The starting design was a 92-residue helical minibinder that sat against the strands and loops of its target, a YdhG-like domain-containing protein. The structures and binding effects described here all came from prediction, not measurement.

Target sequence: MRSKTTTNQVDEYVDKLTPEKKLLAQEVRRIISGSVAHLEECVRWDCACYFFYGPVCYFASSRSGIHFGFFRGKELSDPHRRLVSRNGQYPHIKVRTLADIDETYFADLVREAVQLNQN

Starting binder: GIDLDAAIERIAEFIRENLPEDRAKKYLALVDQAHGELKEVLAELGPNEEALMDVADKYARKISAIPPENDDEVPTKFDIIFQLAEVVMALQ

Folding the sequences together gives this model.
Amino acid sequence: MRSKTTTNQVDEYVDKLTPEKKLLAQEVRRIISGSVAHLEECVRWDCACYFFYGPVCYFASSRSGIHFGFFRGKELSDPHRRLVSRNGQYPHIKVRTLADIDETYFADLVREAVQLNQN
Amino acid sequence: GIDLDAAIERIAEFIRENLPEDRAKKYLALVDQAHGELKEVLAELGPNEEALMDVADKYARKISAIPPENDDEVPTKFDIIFQLAEVVMALQ
């Protein structure tokens, strides 16, 4: 059995955030990790990224908080219309305070995004 | 398959449409450099997953290093980075 010690890249990414952003990122990260088993978590493309048969979602530092986004977000139902994009292809939710976090809704979006990759 | 030149041009068009000219020049220069490196990888190694993704990661770091001028530039930067990554994944 080959064993390889790796530093958790997302731990390091979150640890470098300002205290306010760290709190938000930790909560979003907890929700993502708890929604679907076996998501691959890594830092890539200057964000915390999640993969399951392809890219699923990410969170990243923004100027006013964090962004929680989806690589196939345009295909998600998003019945509460929380995902925004201007002219871009990768919609996100702006998370500026804990009040912006809807745990059940976020988890539902993650599950839907995972399902898209399995179709 | 995928037409790399056309895919990169679509990224370039996105940049021009969403950023003022002086900001766009910064991102366009990096996308052009990434384009050249991707062509070199393809010519030398073919659609090598590791080598192509190394280029995408390299240019994501370079693009991320450009400080955004305002809040609207932040999501535009991520869109550029993600579009480049998707082009790279499509080459594989």
């Amino acid at each position: 059995m080959r064993s390889k010690t790796t530093t958790n890249q997302v731990d390091e990414y979150v640890d470098k955030l300002t205290p306010e952003k760290k709190l938000l990122a930790q909560e979003v990260r907890r929700i993502i990790s708890g929604s679907v088993a076996h998501l691959e978590e890594c830092v890539r493309w200057d964000c915390a990224c999640y993969f399951f048969y392809g890219p699923v979602c990410y969170f990243a530092s923004s100027r006013s908080g964090i962004h929680f986004g989806f690589f196939r977000g345009k295909e998600l139902s998003d019945p509460h219309r929380r995902l925004v994009s201007r002219n871009g292809q990768y919609p996100h939710i702006k998370v500026r305070t804990l009040a912006d976090i809807d745990e059940t809704y976020f988890a539902d979006l993650v599950r839907e995004a995972v399902q898209l990759n399995q179709n | 398959g995928i037409d790399l030149d056309a895919a990169i041009e679509r990224i370039a068009e996105f940049i021009r449409e969403n950023l003022p000219e002086d900001r766009a020049k910064k991102y366009l220069a990096l996308v052009d450099q990434a384009h050249g490196e991707l062509k070199e990888v393809l010519a030398e190694l073919g659609p090598n997953e590791e080598a192509l993704m190394d280029v995408a990661d390299k240019y994501a770091r370079k693009i991320s290093a450009i400080p955004p001028e305002n809040d609207d530039e932040v999501p535009t930067k991520f869109d550029i980075i993600f579009q480049l990554a998707e082009v790279v994944m499509a080459l594989q």

Helix 4 supplied most of the interface. Its F82 nestled among target W45, C47, Y58, F71 and Y90, its F78 lay against target D46 and A60, and its D79 and E86 hydrogen-bonded to the loop carrying target Y90. Helix 3 covered target R44, W45 and D46, while helix 1 reached target N87 and G88.

Step 1 was D57H+F78N, and with both present the binder's hold was predicted to loosen. Binder D57 had formed a salt bridge with target R44 and a hydrogen bond to W45, whereas histidine only grazed them. Binder N78 merely brushed target A60 and H67, giving up the ring's packing. Either loss could have been responsible.

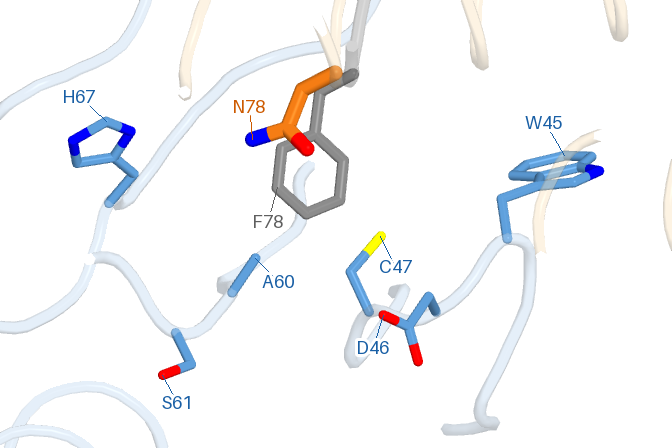
Binder F78N, with the old side chain in gray, the new one in orange and target residues including D46, A60 and H67 in blue. Only one of the repeated predictions is pictured each time, with dashes for its possible hydrogen bonds; the description keeps to bonds found in a majority of the models.

With D57N in place for step 2, the modeled binder underperformed the starting design. Asparagine kept the hydrogen bond to target W45 but lost the salt bridge to R44, and a new bond from binder D71 to the backbone of target R63 did not compensate. Since asparagine is about the size of aspartate, the missing charge was the likely cause.

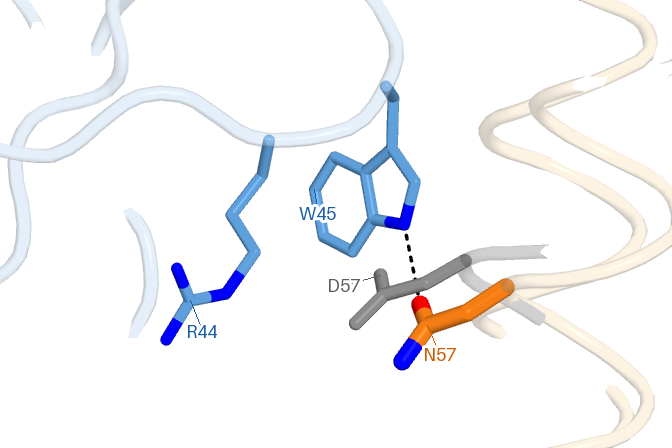
Binder D57N beside target R44 and W45.

Step 3 tried F78A, and judged against the starting design its computed hold was looser. The phenyl ring had rested on target D46 and A60, while alanine made no lasting contact. A methyl group was presumably too short to reach that surface.

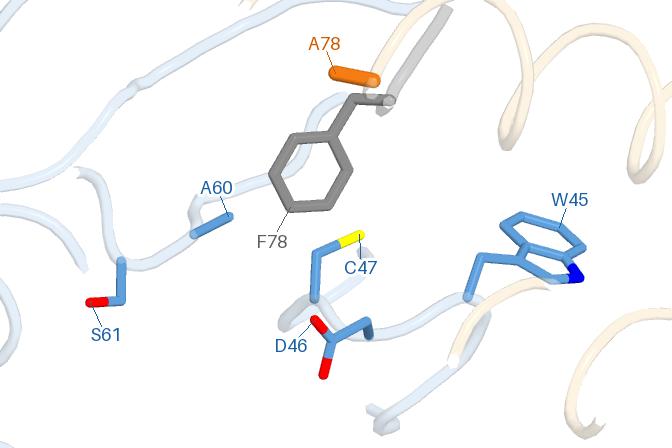
Binder F78A near target W45, D46, C47 and A60.

In step 4, the calculations indicated that I81K favored complex formation. Isoleucine had packed against target W45, and lysine instead hydrogen-bonded to that residue's backbone. Binder D57 also gained a bond to the W45 backbone, and binder F78 traded target D46 for C47 and H67. Lysine's long, flexible chain can bring an amine to an exposed carbonyl, which probably suited this loop. The I81K variant became the best design so far.

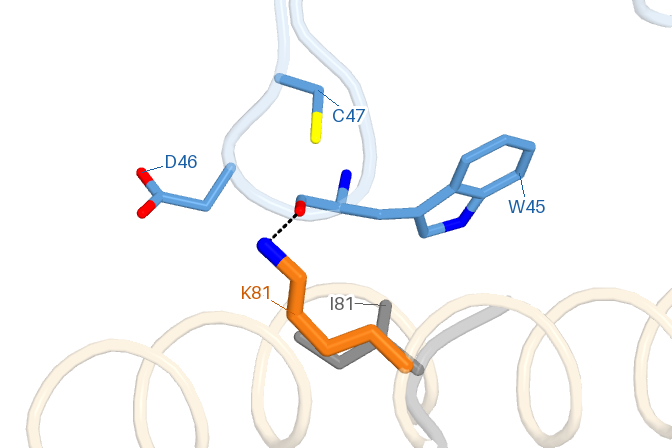
Binder I81K beside target W45, D46 and C47.

For step 5, modeling suggested that adding D79V greatly loosened binding. Binder D79 had packed against target G88 and Y90 and hydrogen-bonded to the backbone of Q89 and Y90. With valine, the binder could not be placed reliably. A branched hydrocarbon cannot accept hydrogen bonds, so the replacement may have removed an anchor on this loop.

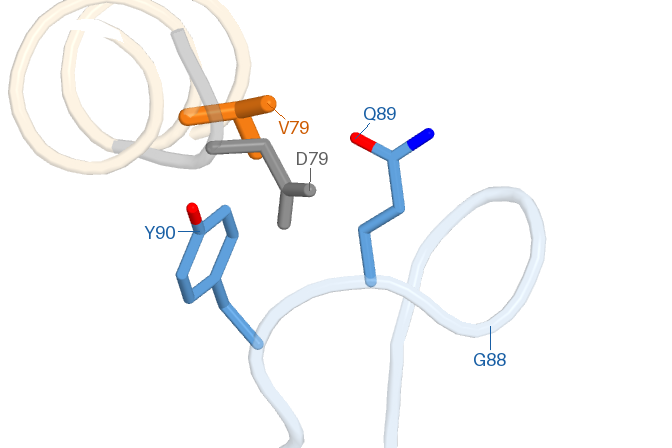
Binder D79V with target G88, Q89 and Y90.

Step 6, E69K+F82V, seemed to hurt predicted binding badly and left no dependable model of the complex. Binder E69 had only skimmed target R63, whereas F82 had filled the largely aromatic patch around target W45, Y58, F71 and Y90. Losing that ring was a plausible cause, but lysine near an arginine could also be repulsive, and neither replacement was tested alone.

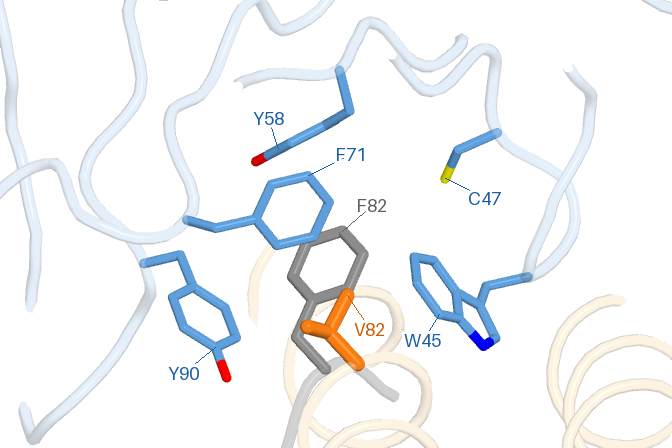
Binder F82V with target W45, C47, Y58, F71 and Y90.

Once F14Y was present in step 7, the hold on the target was expected to slacken. Binder F14 had leaned on target G88, and tyrosine instead packed against and hydrogen-bonded to N87. Meanwhile binder D79 lost its contact with target G88 and its bonds to the Q89 and Y90 backbone. The new hydrogen bond apparently came at the expense of more useful ones nearby.

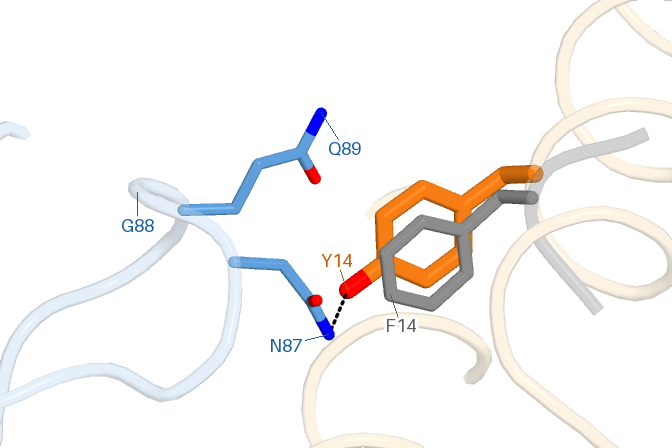
Binder F14Y beside target N87, G88 and Q89.

With D79H+Q83K in step 8, the binder was predicted to fall far short of the best design so far, and its position on the target became uncertain. Binder Q83 had made only glancing contact with target Q89 and Y90, while D79 had bonded to their backbone. The earlier valine result pointed toward the loss of aspartate, although a contribution from lysine could not be excluded.

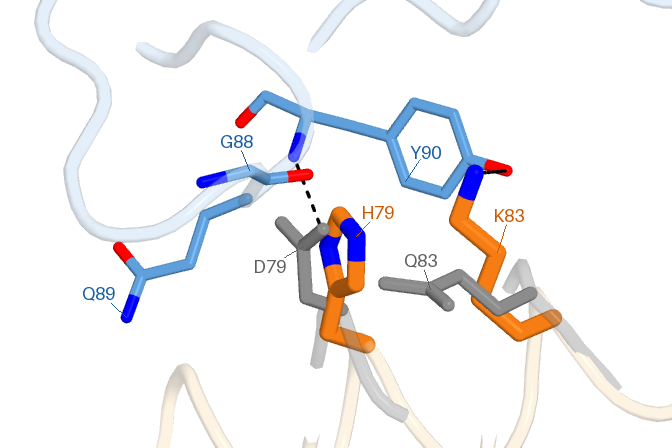
Binder D79H+Q83K with target G88, Q89 and Y90.

Step 9 combined I66V+K81I, and against the best design so far its modeled grip was weaker. Binder position 66 made no persistent target contact with either side chain. Restoring isoleucine at 81 exchanged the bond to the target W45 backbone for packing, and binder D57 lost its bond to that backbone too. Binder M53 also came off W45, and binder F78 moved from target C47 back to D46. This largely reversed step 4, which suggested the reversion was to blame, though I66V was never isolated.

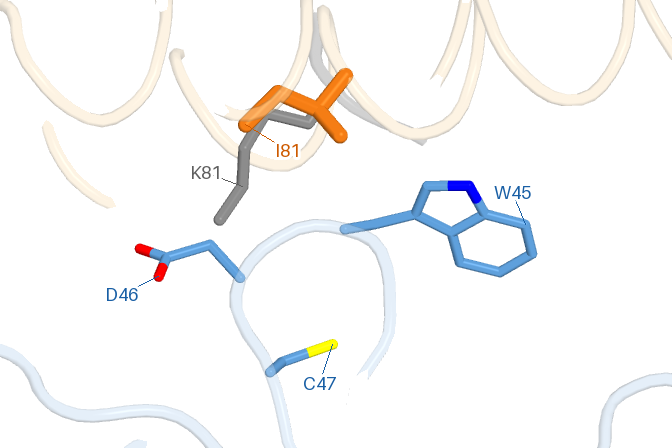
Binder K81I beside target W45, D46 and C47.

According to the calculations for step 10, Q83L made complex formation more favorable. Where glutamine had hardly reached target Q89 and Y90, leucine packed against Y90, and an aromatic ring is a natural partner for a nonpolar side chain. Neighboring contacts shifted as well. Binder F14 moved from target G88 to N87 and Q89, binder N18 settled against N87, and binder D79 lost its G88 contact and its bond to the Q89 backbone. The added packing seemingly outweighed those losses, and I81K+Q83L was carried forward.

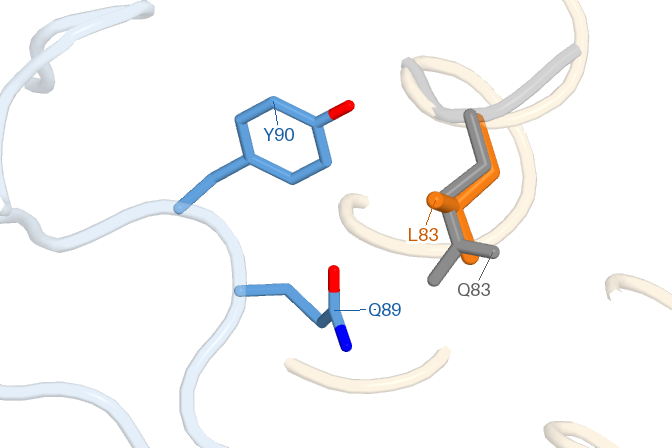
Binder Q83L next to target Q89 and Y90.

In step 11, the model suggested that E86Q loosened binding severely, and it gave no trustworthy bound arrangement. Binder E86 had both packed against and hydrogen-bonded to target Y90. Glutamine has nearly the same shape, but its neutral amide is a weaker acceptor than a carboxylate, which may explain why so modest a replacement cost so much.

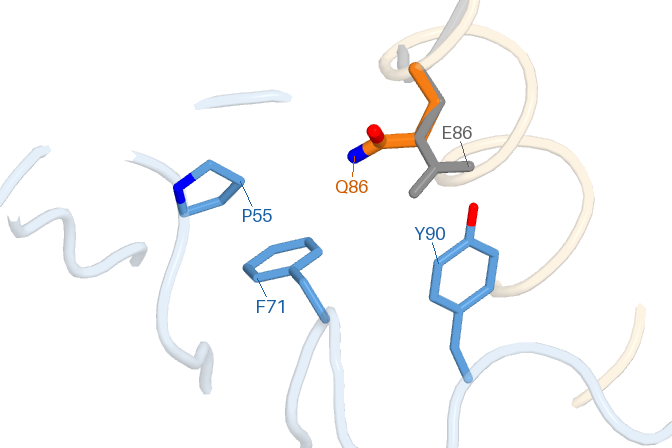
Binder E86Q, laid onto the earlier design's pose, with target P55, F71 and Y90.

The D79E replacement in step 12 appeared to do major harm to computed binding. By then binder D79 lay snugly against target Q89 and Y90, and with glutamate no convincing placement emerged. The charge was unchanged, so the extra methylene was probably hard to accommodate. Taken with the valine and histidine variants, this implied a need for aspartate's short reach as well as its polarity.

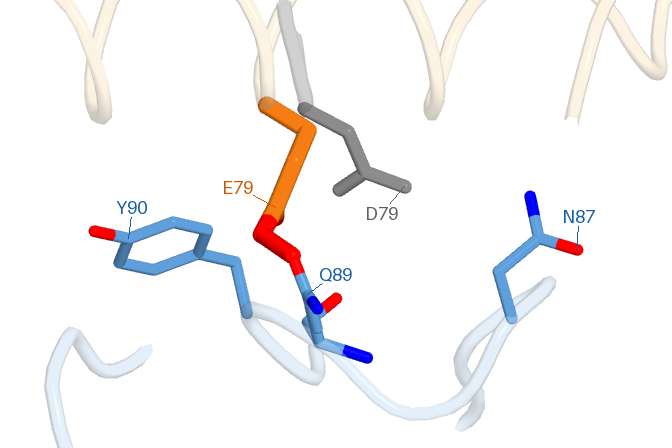
Binder D79E with target N87, Q89 and Y90.

Step 13 introduced F78L, and with it the hold was predicted to loosen sharply. Phenylalanine had packed against target C47, A60 and H67, but leucine only brushed those residues and Y58. Binder N70 also lost a backbone hydrogen bond to target R63, and binder P75 left target R86. As with asparagine and alanine, a smaller side chain seemed unable to stand in for the broad ring, even one this hydrophobic.

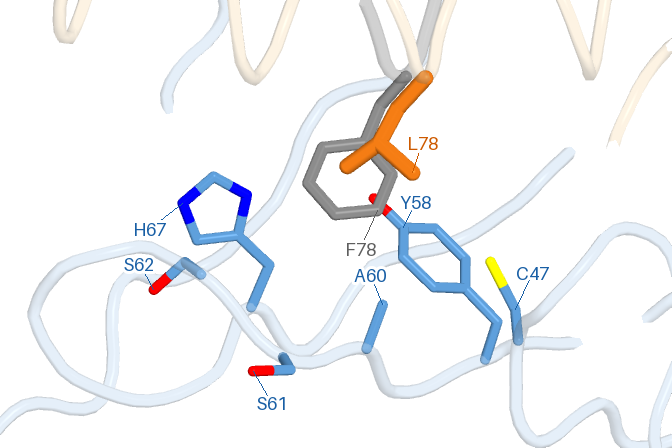
Binder F78L near target C47, Y58, A60 and H67.

Carrying D72Y+K81I in step 14, the modeled binder underperformed the best design so far. Tyrosine at binder position 72 still lay against target R86 but could not keep aspartate's salt bridge. Isoleucine at 81 again swapped the bond to the target W45 backbone for packing. Each replacement removed a polar interaction, and their shares of the loss could not be separated.

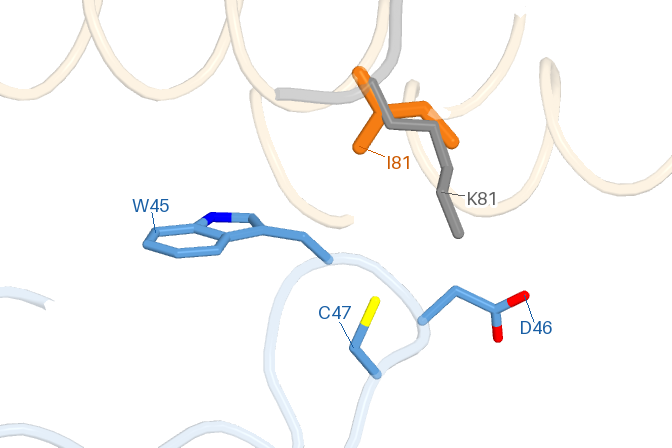
Binder K81I with target W45, D46 and C47.

Step 15 was N18K, and compared with the best design so far its predicted hold was much looser. Binder N18 had rested against target N87, which lysine scarcely touched. Binder F14 lost its packing on N87 too, binder S64 its packing on target D46, and binder N70 its backbone bond to target R63, although binder F82 gained a backbone bond to target Y90. These scattered changes did not fully explain the size of the drop.

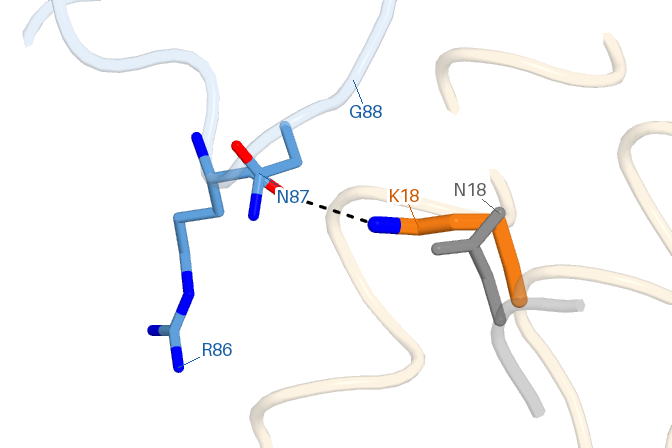
Binder N18K near target R86, N87 and G88.

For step 16, the calculations indicated that Y59F+P75D favored the complex, and the pair was kept. Binder P75 had packed against target R86, whereas aspartate formed a salt bridge with target K94. Binder position 59 had no sustained target contact before or after. The gain came despite the loss of binder S64's packing on target D46 and binder N70's backbone bond to target R63. The new charge pair offered the most visible explanation, but Y59F might have acted within the binder, so the credit belonged to both together.

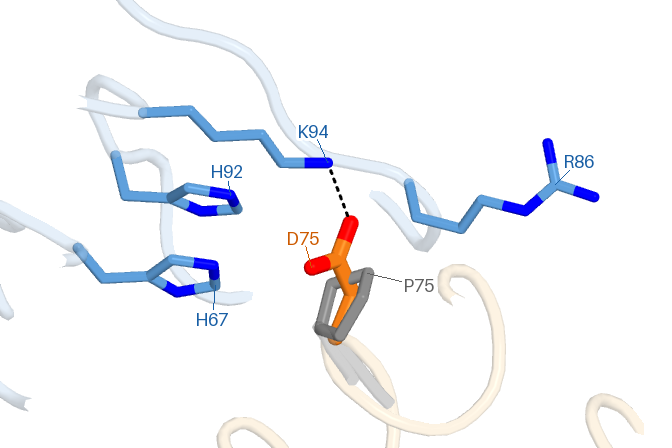
Binder P75D with target H67, R86, H92 and K94.

The best design overall was Y59F+P75D+I81K+Q83L. It was predicted to bind far better than the starting design, and its interface was modeled with confidence.

Final binder: GIDLDAAIERIAEFIRENLPEDRAKKYLALVDQAHGELKEVLAELGPNEEALMDVADKFARKISAIPPENDDEVDTKFDIKFLLAEVVMALQ

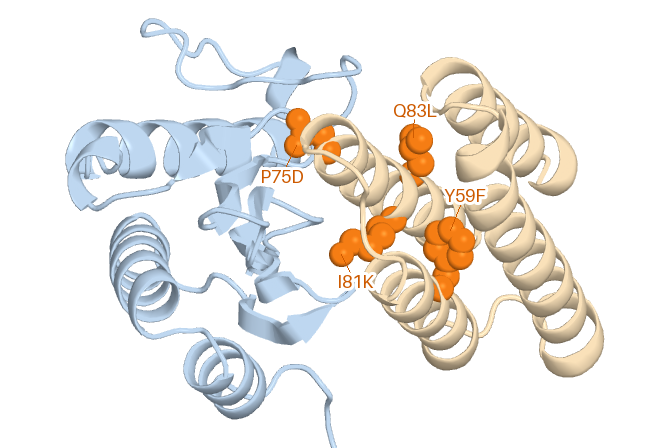
The whole final complex, with the target in pale blue, the binder in pale orange and the side chains of Y59F+P75D+I81K+Q83L as orange spheres.

For this target, the predictions favored a nonpolar center on binder helix 4, with phenylalanine at 78 against target C47, A60 and H67, phenylalanine at 82 in the aromatic patch, and leucine at 83 on target Y90. Around it they favored acidic binder residues facing basic target ones, most clearly D57 opposite R44 and, on evidence from paired replacements only, D72 opposite R86 and D75 opposite K94. Along the target's loops, they preferred binder K81 at the W45 backbone, binder D79 and E86 around Y90, and binder F14 and N18 beside N87. They argued against shrinking the central rings, neutralizing binder D57 or E86, returning position 81 to isoleucine, or putting larger side chains at 14, 18 or 79, even when the replacement looked conservative.